The target was a Streptomyces protein containing a ricin B lectin domain. Its site combined a largely hydrophobic surface of strands and loops, edged with charged side chains, and a neighbouring nonpolar helix.

Target sequence: MSVYKLNWAAAAAALAGTMLVASMTPTASAQPETDRAVTVQQLSLRLAANPSQVANVKGGGSANGTPVIQWPWSGTPNERWEATAKGGGYYQFASKESGKCLNVKGGGNANGTEVIQWTCGNDANALWKFVRKGIGYELVVKSSQKCLNVKGGVGKGNALIQYTCAGADNDIWLAVWEH

The starting design was a 63-residue minibinder with two helices: SEEEEYDKNVFDTLDLPINMGKVALYLYKKGYLSEEEFKEKFESIKKAYKNLYYAWLERKRKQ

Predicted starting complex, target first:
């Protein structure tokens, strides 16, 4: 395996910018798809501080109210989310296992309110905005404007909650496309 | 205006696939992704960007 030379990092940045711009330009009379809801079909939500750790629906449960926890990535469907743009820069995240959405329990506004899965709707407590922080994001819930946070700090099995956004290790996430 | 707010929200949404590309490169450089995995993610990210962009175009076409 060759380690890529320093110059490829600059080239990759230029290519990413160039390719995105080029792919937006008019080569296509490309057909718009009939289901225009913007989605990322499968993604993981990984901690930027430790990208092996992901948002996981505890135990692969399908019930409303099942907690979401920090867990080591294993690639199972309860660690995969479908992100659908719902307007205003907000996304709905549906579990690939259950079809249920990342949700602040009861629509509460308090720090420490548990994050669970719940039947998808359009309620503000299940709509999340990415706010860029370095390479990653705060995930800000529309209802309270608080962030997806690992309760008590980064730790395997720790529950996810909403909490005042701090830009800390336990509230900065990477959105990673999974196939 | 309503239209300006909509356009702003669309462009804020387009930041996601752009950042996912930077994330994929970052993870590759840190050893979390093989070269093959990186390439596959990059293709998926291009598709996500396309889907967001065409959703915006379709709305503009209907106005």
């Amino acid at each position: 395996m060759s380690v890529y030379k320093l110059n490829w990092a600059a080239a990759a940045a230029a290519l990413a910018g160039t390719m995105l711009v080029a792919s937006m330009t008019p080569t296509a009379s490309a057909q718009p798809e009939t289901d225009r809801a913007v989605t990322v079909q499968q993604l993981s939500l990984r901690l930027a501080a430790n990208p092996s750790q992901v948002a996981n629906v505890k135990g692969g449960g399908s019930a409303n109210g099942t907690p979401v926890i920090q867990w080591p990535w294993s690639g199972t469907p309860n660690e995969r989310w479908e992100a659908t743009a719902k307007g205003g820069g907000y996304y709905q995240f549906a579990s690939k296992e259950s079809g249920k959405c990342l949700n602040v329990k009861g629509g509460g506004n308090a720090n420490g309110t548990e994050v669970i899965q719940w039947t998808c709707g359009n309620d503000a407590n299940a709509l999340w905005k990415f706010v860029r922080k370095g390479i990653g994001y705060e995930l800000v819930v529309k209802s309270s404007q608080k962030c997806l946070n690992v309760k008590g700090g980064v730790g395997k099995g720790n529950a996810l909650i909403q909490y005042t956004c701090a830009g800390a290790d336990n509230d900065i996430w990477l959105a990673v496309w999974e196939h | 205006s309503e239209e300006e707010e909509y356009d702003k929200n669309v462009f804020d949404t387009l930041d996601l696939p752009i950042n996912m590309g930077k994330v994929a490169l970052y993870l590759y450089k840190k050893g979390y992704l093989s070269e093959e995995e990186f390439k596959e993610k990059f293709e998926s990210i291009k598709k996500a960007y396309k889907n967001l962009y065409y959703a915006w175009l379709e709305r503009k076409r209907k106005q």

In the starting complex, the binder's first helix lay against target residues including Y91, F130, Y137 and L174 through W177. Its second helix reached the target's M19, L20, M24, W177 and E178. All structures and outcomes described here came from computational prediction, and none was confirmed by experiment. Each trial made one mutation in the working design, meaning the best design up to that point, and was compared with it.

Trial 1 changed N to A at position 19, and computed binding went down sharply. In the first helix, the binder's N19 had rested against the target's Y137 and hydrogen-bonded to it. Alanine has no amide and offers little surface, so losing that interaction was a likely cause, although the variant could not be placed reliably on the target.

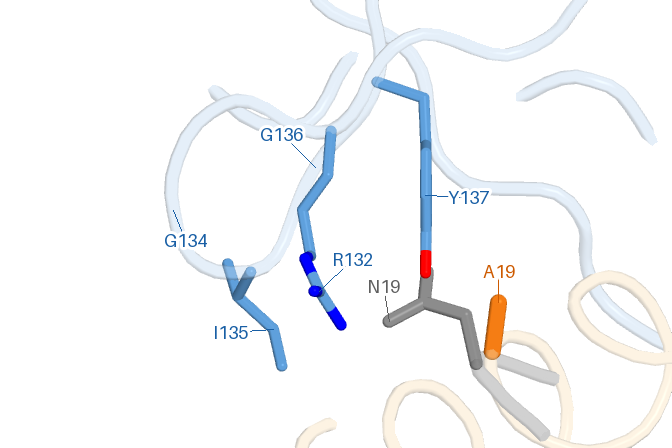
N to A at binder position 19 near target R132, I135 and Y137, with the old side chain gray, the new one orange and target residues blue. Only one of the repeated predictions is pictured each time, with dashes for its possible hydrogen bonds; the text goes by what most predictions agree on, which may be fewer bonds.

Trial 2 changed N to L at position 19 and gave a large predicted loss. Again, no dependable binding arrangement emerged. Leucine is close to asparagine in size, but its side chain cannot hydrogen-bond. Together with the alanine result, this suggested that the polar bond to the target's Y137 mattered more than simply filling the space.

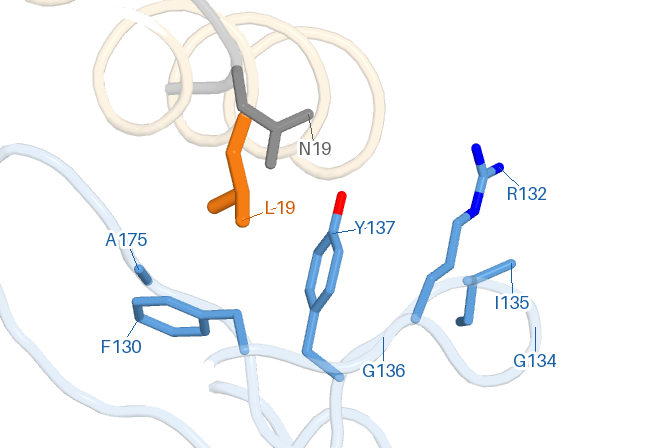
N to L at binder position 19, with target F130, R132, I135 and Y137.

In trial 3, M to W at position 20 produced what was expected to be a weaker binder. The binder's M20 had nestled among the target's V40, L43, A175, V176 and W177. The tryptophan variant's placement was uncertain, but a rigid double ring plausibly fitted this hydrophobic patch less well than a slender, flexible methionine.

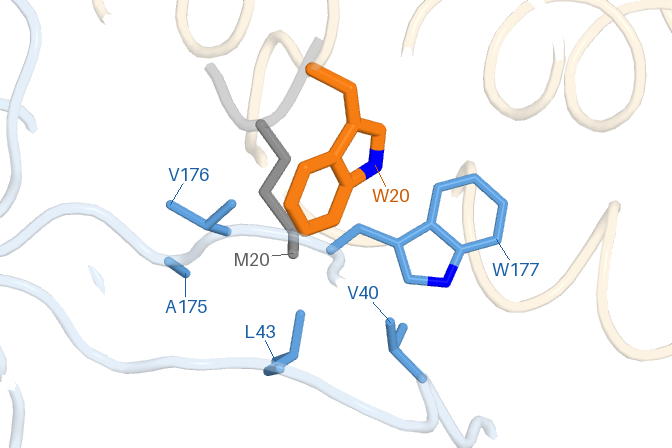
M to W at binder position 20, among target V40, L43, A175, V176 and W177.

Trial 4 changed A to L at position 55, and computed binding went down. Late in the second helix, the binder's A55 had sat against the target's R36. Leucine met the target's D35 instead, and the binder moved, perhaps because the larger nonpolar side chain was hard to accommodate beside this charged stretch.

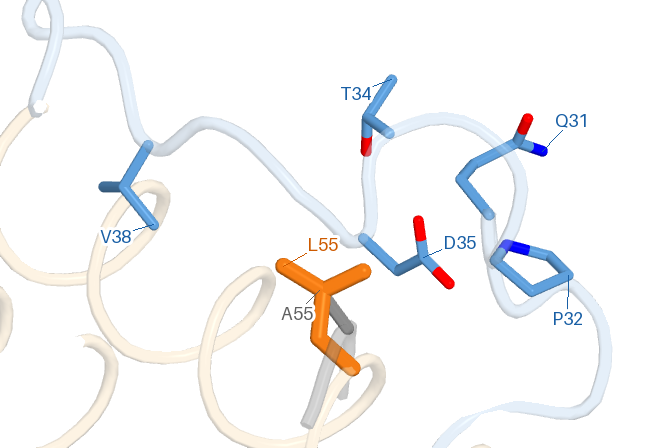
A to L at binder position 55 near target T34, D35 and V38, with the old binder laid onto the new pose.

Trial 5 changed N to D at position 9 and gave a large predicted gain. The binder's N9, early in the first helix, had only grazed the target's G88 and G89, whereas aspartate formed a hydrogen bond to the G88 backbone. Glycine leaves a loop's backbone accessible, and a carboxylate is a good partner for backbone NH groups, which may explain the improvement. This variant became the working design.

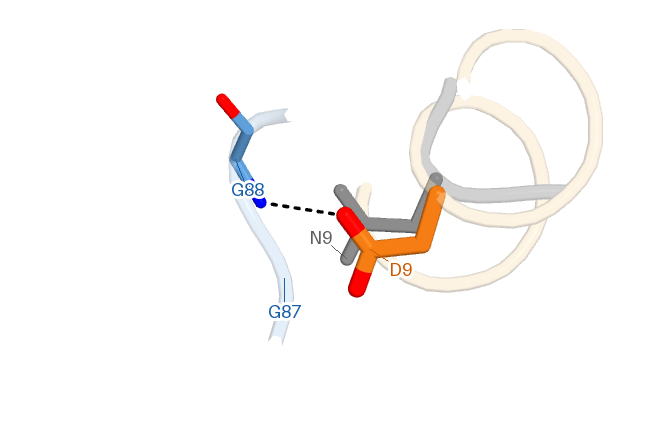
N to D at binder position 9 near target G87 and G88, with the old binder laid onto the new pose.

With K to E at position 8, trial 6 brought a predicted loss. Neither side chain kept a consistent hold on the target. Elsewhere, the binder's D15 gained a salt bridge to target R132 and a hydrogen bond to target Y137, and the binder's N19 bonded to the backbone of target I135. These additions did not explain the loss. Another negative charge may have unsettled the already acidic start of the first helix.

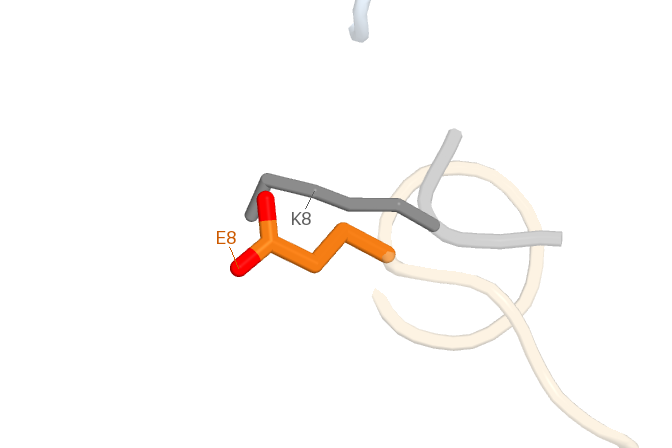
K to E at binder position 8, with the old binder laid onto the new pose and no target residue near enough to draw.

Trial 7 changed E to P at position 43, and the variant was expected to be a much weaker binder. The binder's E43 had made no lasting contact with the target, yet with proline the complex could no longer be predicted with confidence. Proline lacks the backbone NH that a helix relies on, so it probably disrupted the second helix and the interface residues around it.

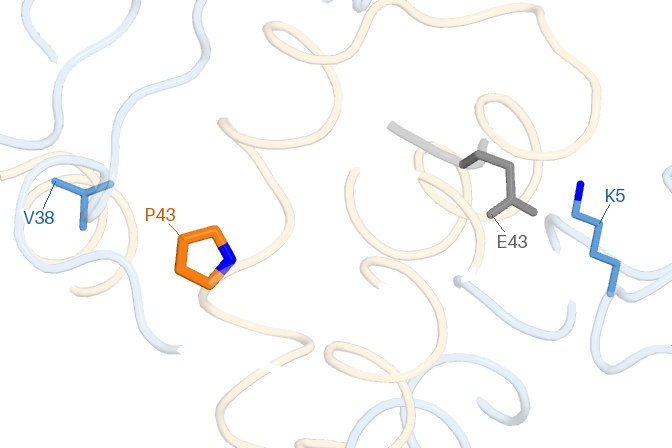
E to P at binder position 43 with target K5 and V38, the variant laid onto the earlier design's pose.

In trial 8, L to Q at position 25 sent computed binding steeply down. The binder's L25, in the first helix, had no regular partner on the target, and glutamine only brushed the target's W8. The binder shifted, bringing its K41 against target V176 and its F42 against target W8. These contacts offered no clear explanation, though a polar side chain may have disturbed the binder's own hydrophobic packing.

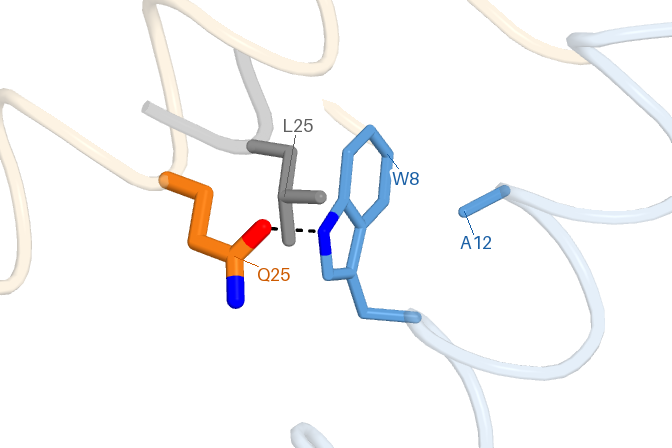
L to Q at binder position 25, with target W8 and A12.

Trial 9, Y to F at position 49, resulted in a predicted loss. On the second helix, the binder's Y49 had lain against the target's L20 and M24. Phenylalanine met the target's M19 instead as the binder repositioned, and a salt bridge formed between binder D15 and target R132. The hydroxyl may have helped orient the ring, although no hydrogen bond from it to the target had been seen.

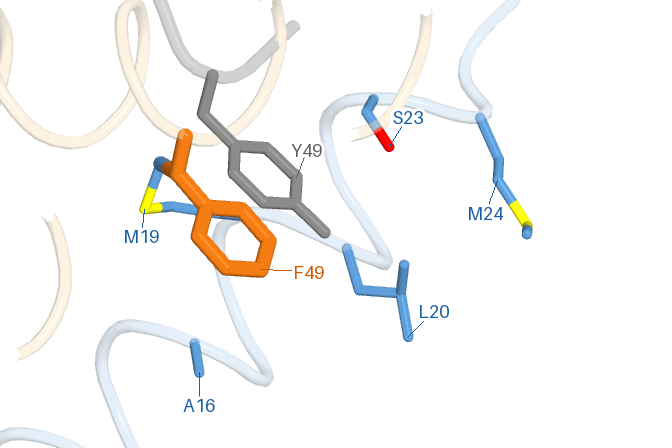
Y to F at binder position 49, with target M19, L20 and M24.

Trial 10 changed P to Y at position 17, and computed binding went up sharply. The binder's P17 had not engaged the target consistently, whereas tyrosine lay against the target's V40 and W177. The binder also shifted: its Y6 settled against target R36 and V38, and its E2 made a backbone hydrogen bond to R36. Binder D9 lost its bond to target G88, and binder L16 left target Y91. The gain could have come from covering hydrophobic surface, from removing a proline within the first helix, or both. Y17 joined D9 in the working design.

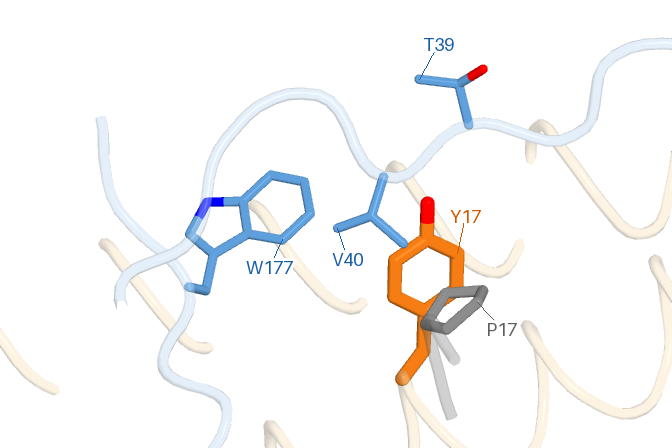
P to Y at binder position 17, with target T39, V40 and W177.

Trial 11 changed E to R at position 43 and left computed binding about the same. Neither residue held on to the target. Hydrogen bonds from binder E2 to target R36 and from binder S44 to target H179 disappeared without evident cost. Tolerance of a charge reversal supported the idea that proline's effect here had come through the backbone. The working design kept E43.

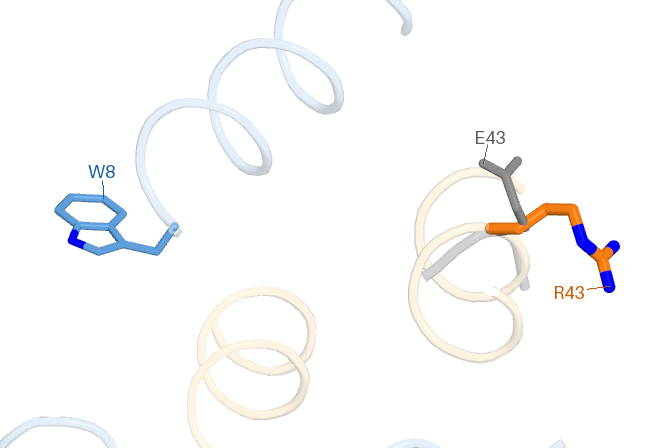
E to R at binder position 43, with target W8.

In trial 12, F to D at position 38 brought neither a predicted gain nor a loss. The binder's F38, early in the second helix, had leaned on the target's W8. Aspartate and the neighbouring K39 touched the target's Y4 instead, while binder E2 lost its bond to target R36. The aromatic pairing therefore seemed replaceable, but the mutation was not carried forward.

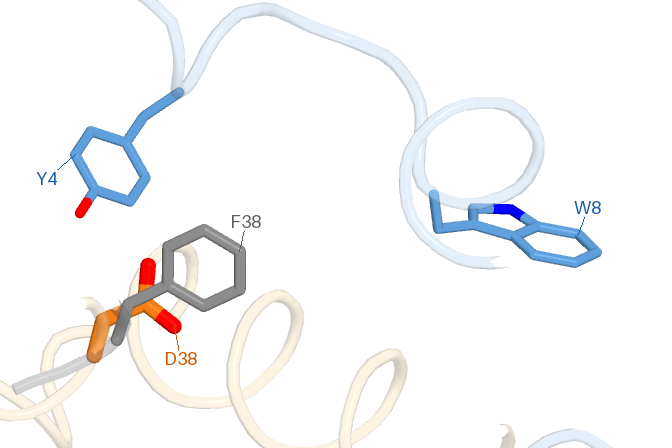
F to D at binder position 38, with target Y4 and W8.

After Y to Q at position 28 in trial 13, the variant was expected to bind about as well as the working design. Late in the first helix, the binder's Y28 had only skimmed the target's M1, and glutamine found no stable partner. So marginal a contact probably contributed little. Binder M20 also parted from target V176 with no apparent penalty. Y28 was retained.

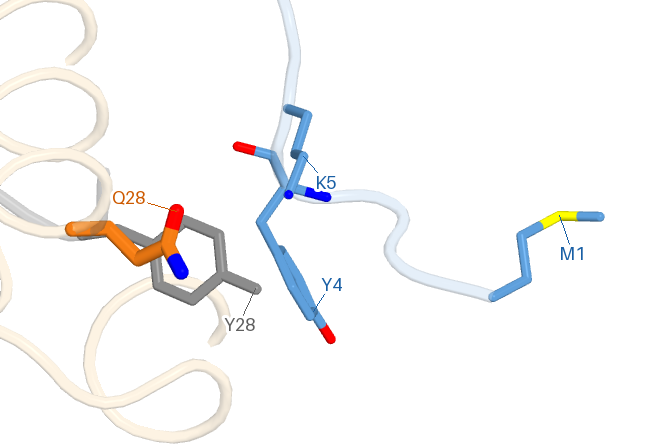
Y to Q at binder position 28, with target M1, Y4 and K5.

Trial 14 changed Y to L at position 17, and computed binding held roughly level. Leucine kept the contact with target W177 but not with V40, and binder Y6 came away from target R36. An aromatic ring thus appeared unnecessary. Both tyrosine and leucine covered W177 and suited a helix better than proline, so those explanations for the earlier gain remained unseparated. The working design kept Y17.

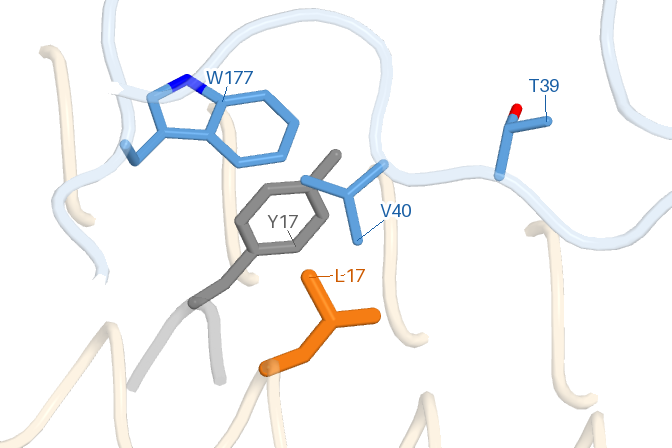
Y to L at binder position 17, with target T39, V40 and W177.

In trial 15, K to R at position 41 made no appreciable difference to predicted binding. From the second helix, both side chains hydrogen-bonded to the target's W177 backbone and formed a salt bridge with its E178, while lying near its similarly charged R46. Arginine also pressed against W177, and binder Y54 reached target T25, but binder E2 and M20 lost their respective contacts with target R36 and V176. Either positive residue seemed able to serve, and K41 stayed.

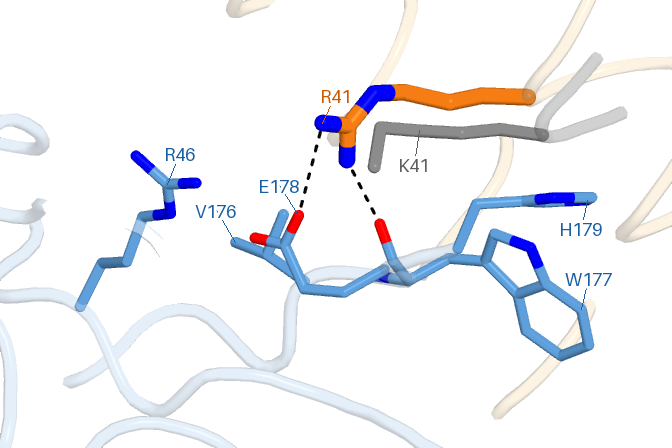
K to R at binder position 41, with target R46, W177 and E178.

The best design overall came from trial 10 and carried N to D at position 9 and P to Y at position 17. It was expected to be a much stronger binder than the starting design, and its interface was predicted with confidence. In this complex, the binder's D9 lay against the target's V38 and A85 and hydrogen-bonded to the backbone of G87.

Final sequence: SEEEEYDKDVFDTLDLYINMGKVALYLYKKGYLSEEEFKEKFESIKKAYKNLYYAWLERKRKQ

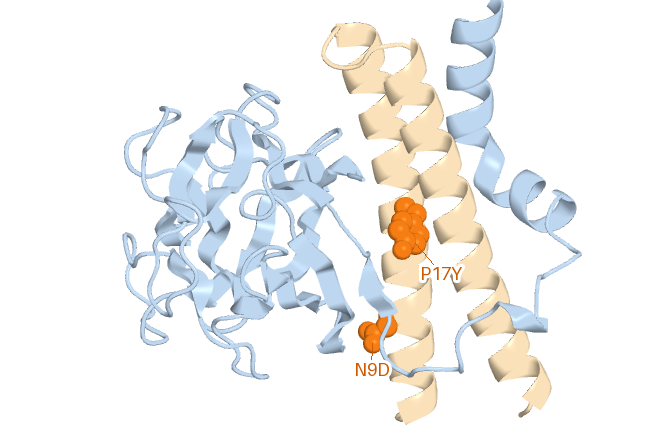
The whole final complex, with the target pale blue, the binder pale orange and the changed side chains, D9 and Y17, as orange spheres.

For this target, the predictions favored a first helix combining polar anchors with hydrophobic packing. The anchors were aspartate at binder position 9, facing the target's glycine loop, and asparagine at 19, bonded to the target's Y137. The packing called for methionine at 20 and a helix-compatible hydrophobic residue, tyrosine or leucine, at 17 against the target's W177. On the second helix, the predictions preferred tyrosine to phenylalanine at 49 and alanine to leucine at 55, and accepted lysine or arginine at 41 beside the target's E178. Binder positions 28 and 38 tolerated the polar replacements tried, and 43 tolerated a charge reversal. The changes to avoid, by prediction, were proline at 17 or 43, loss of the amide at 19, tryptophan at 20, glutamate at 8 and glutamine at 25. Several of these lay at positions without persistent target contacts when tested, so a lack of contact did not make a residue free to change.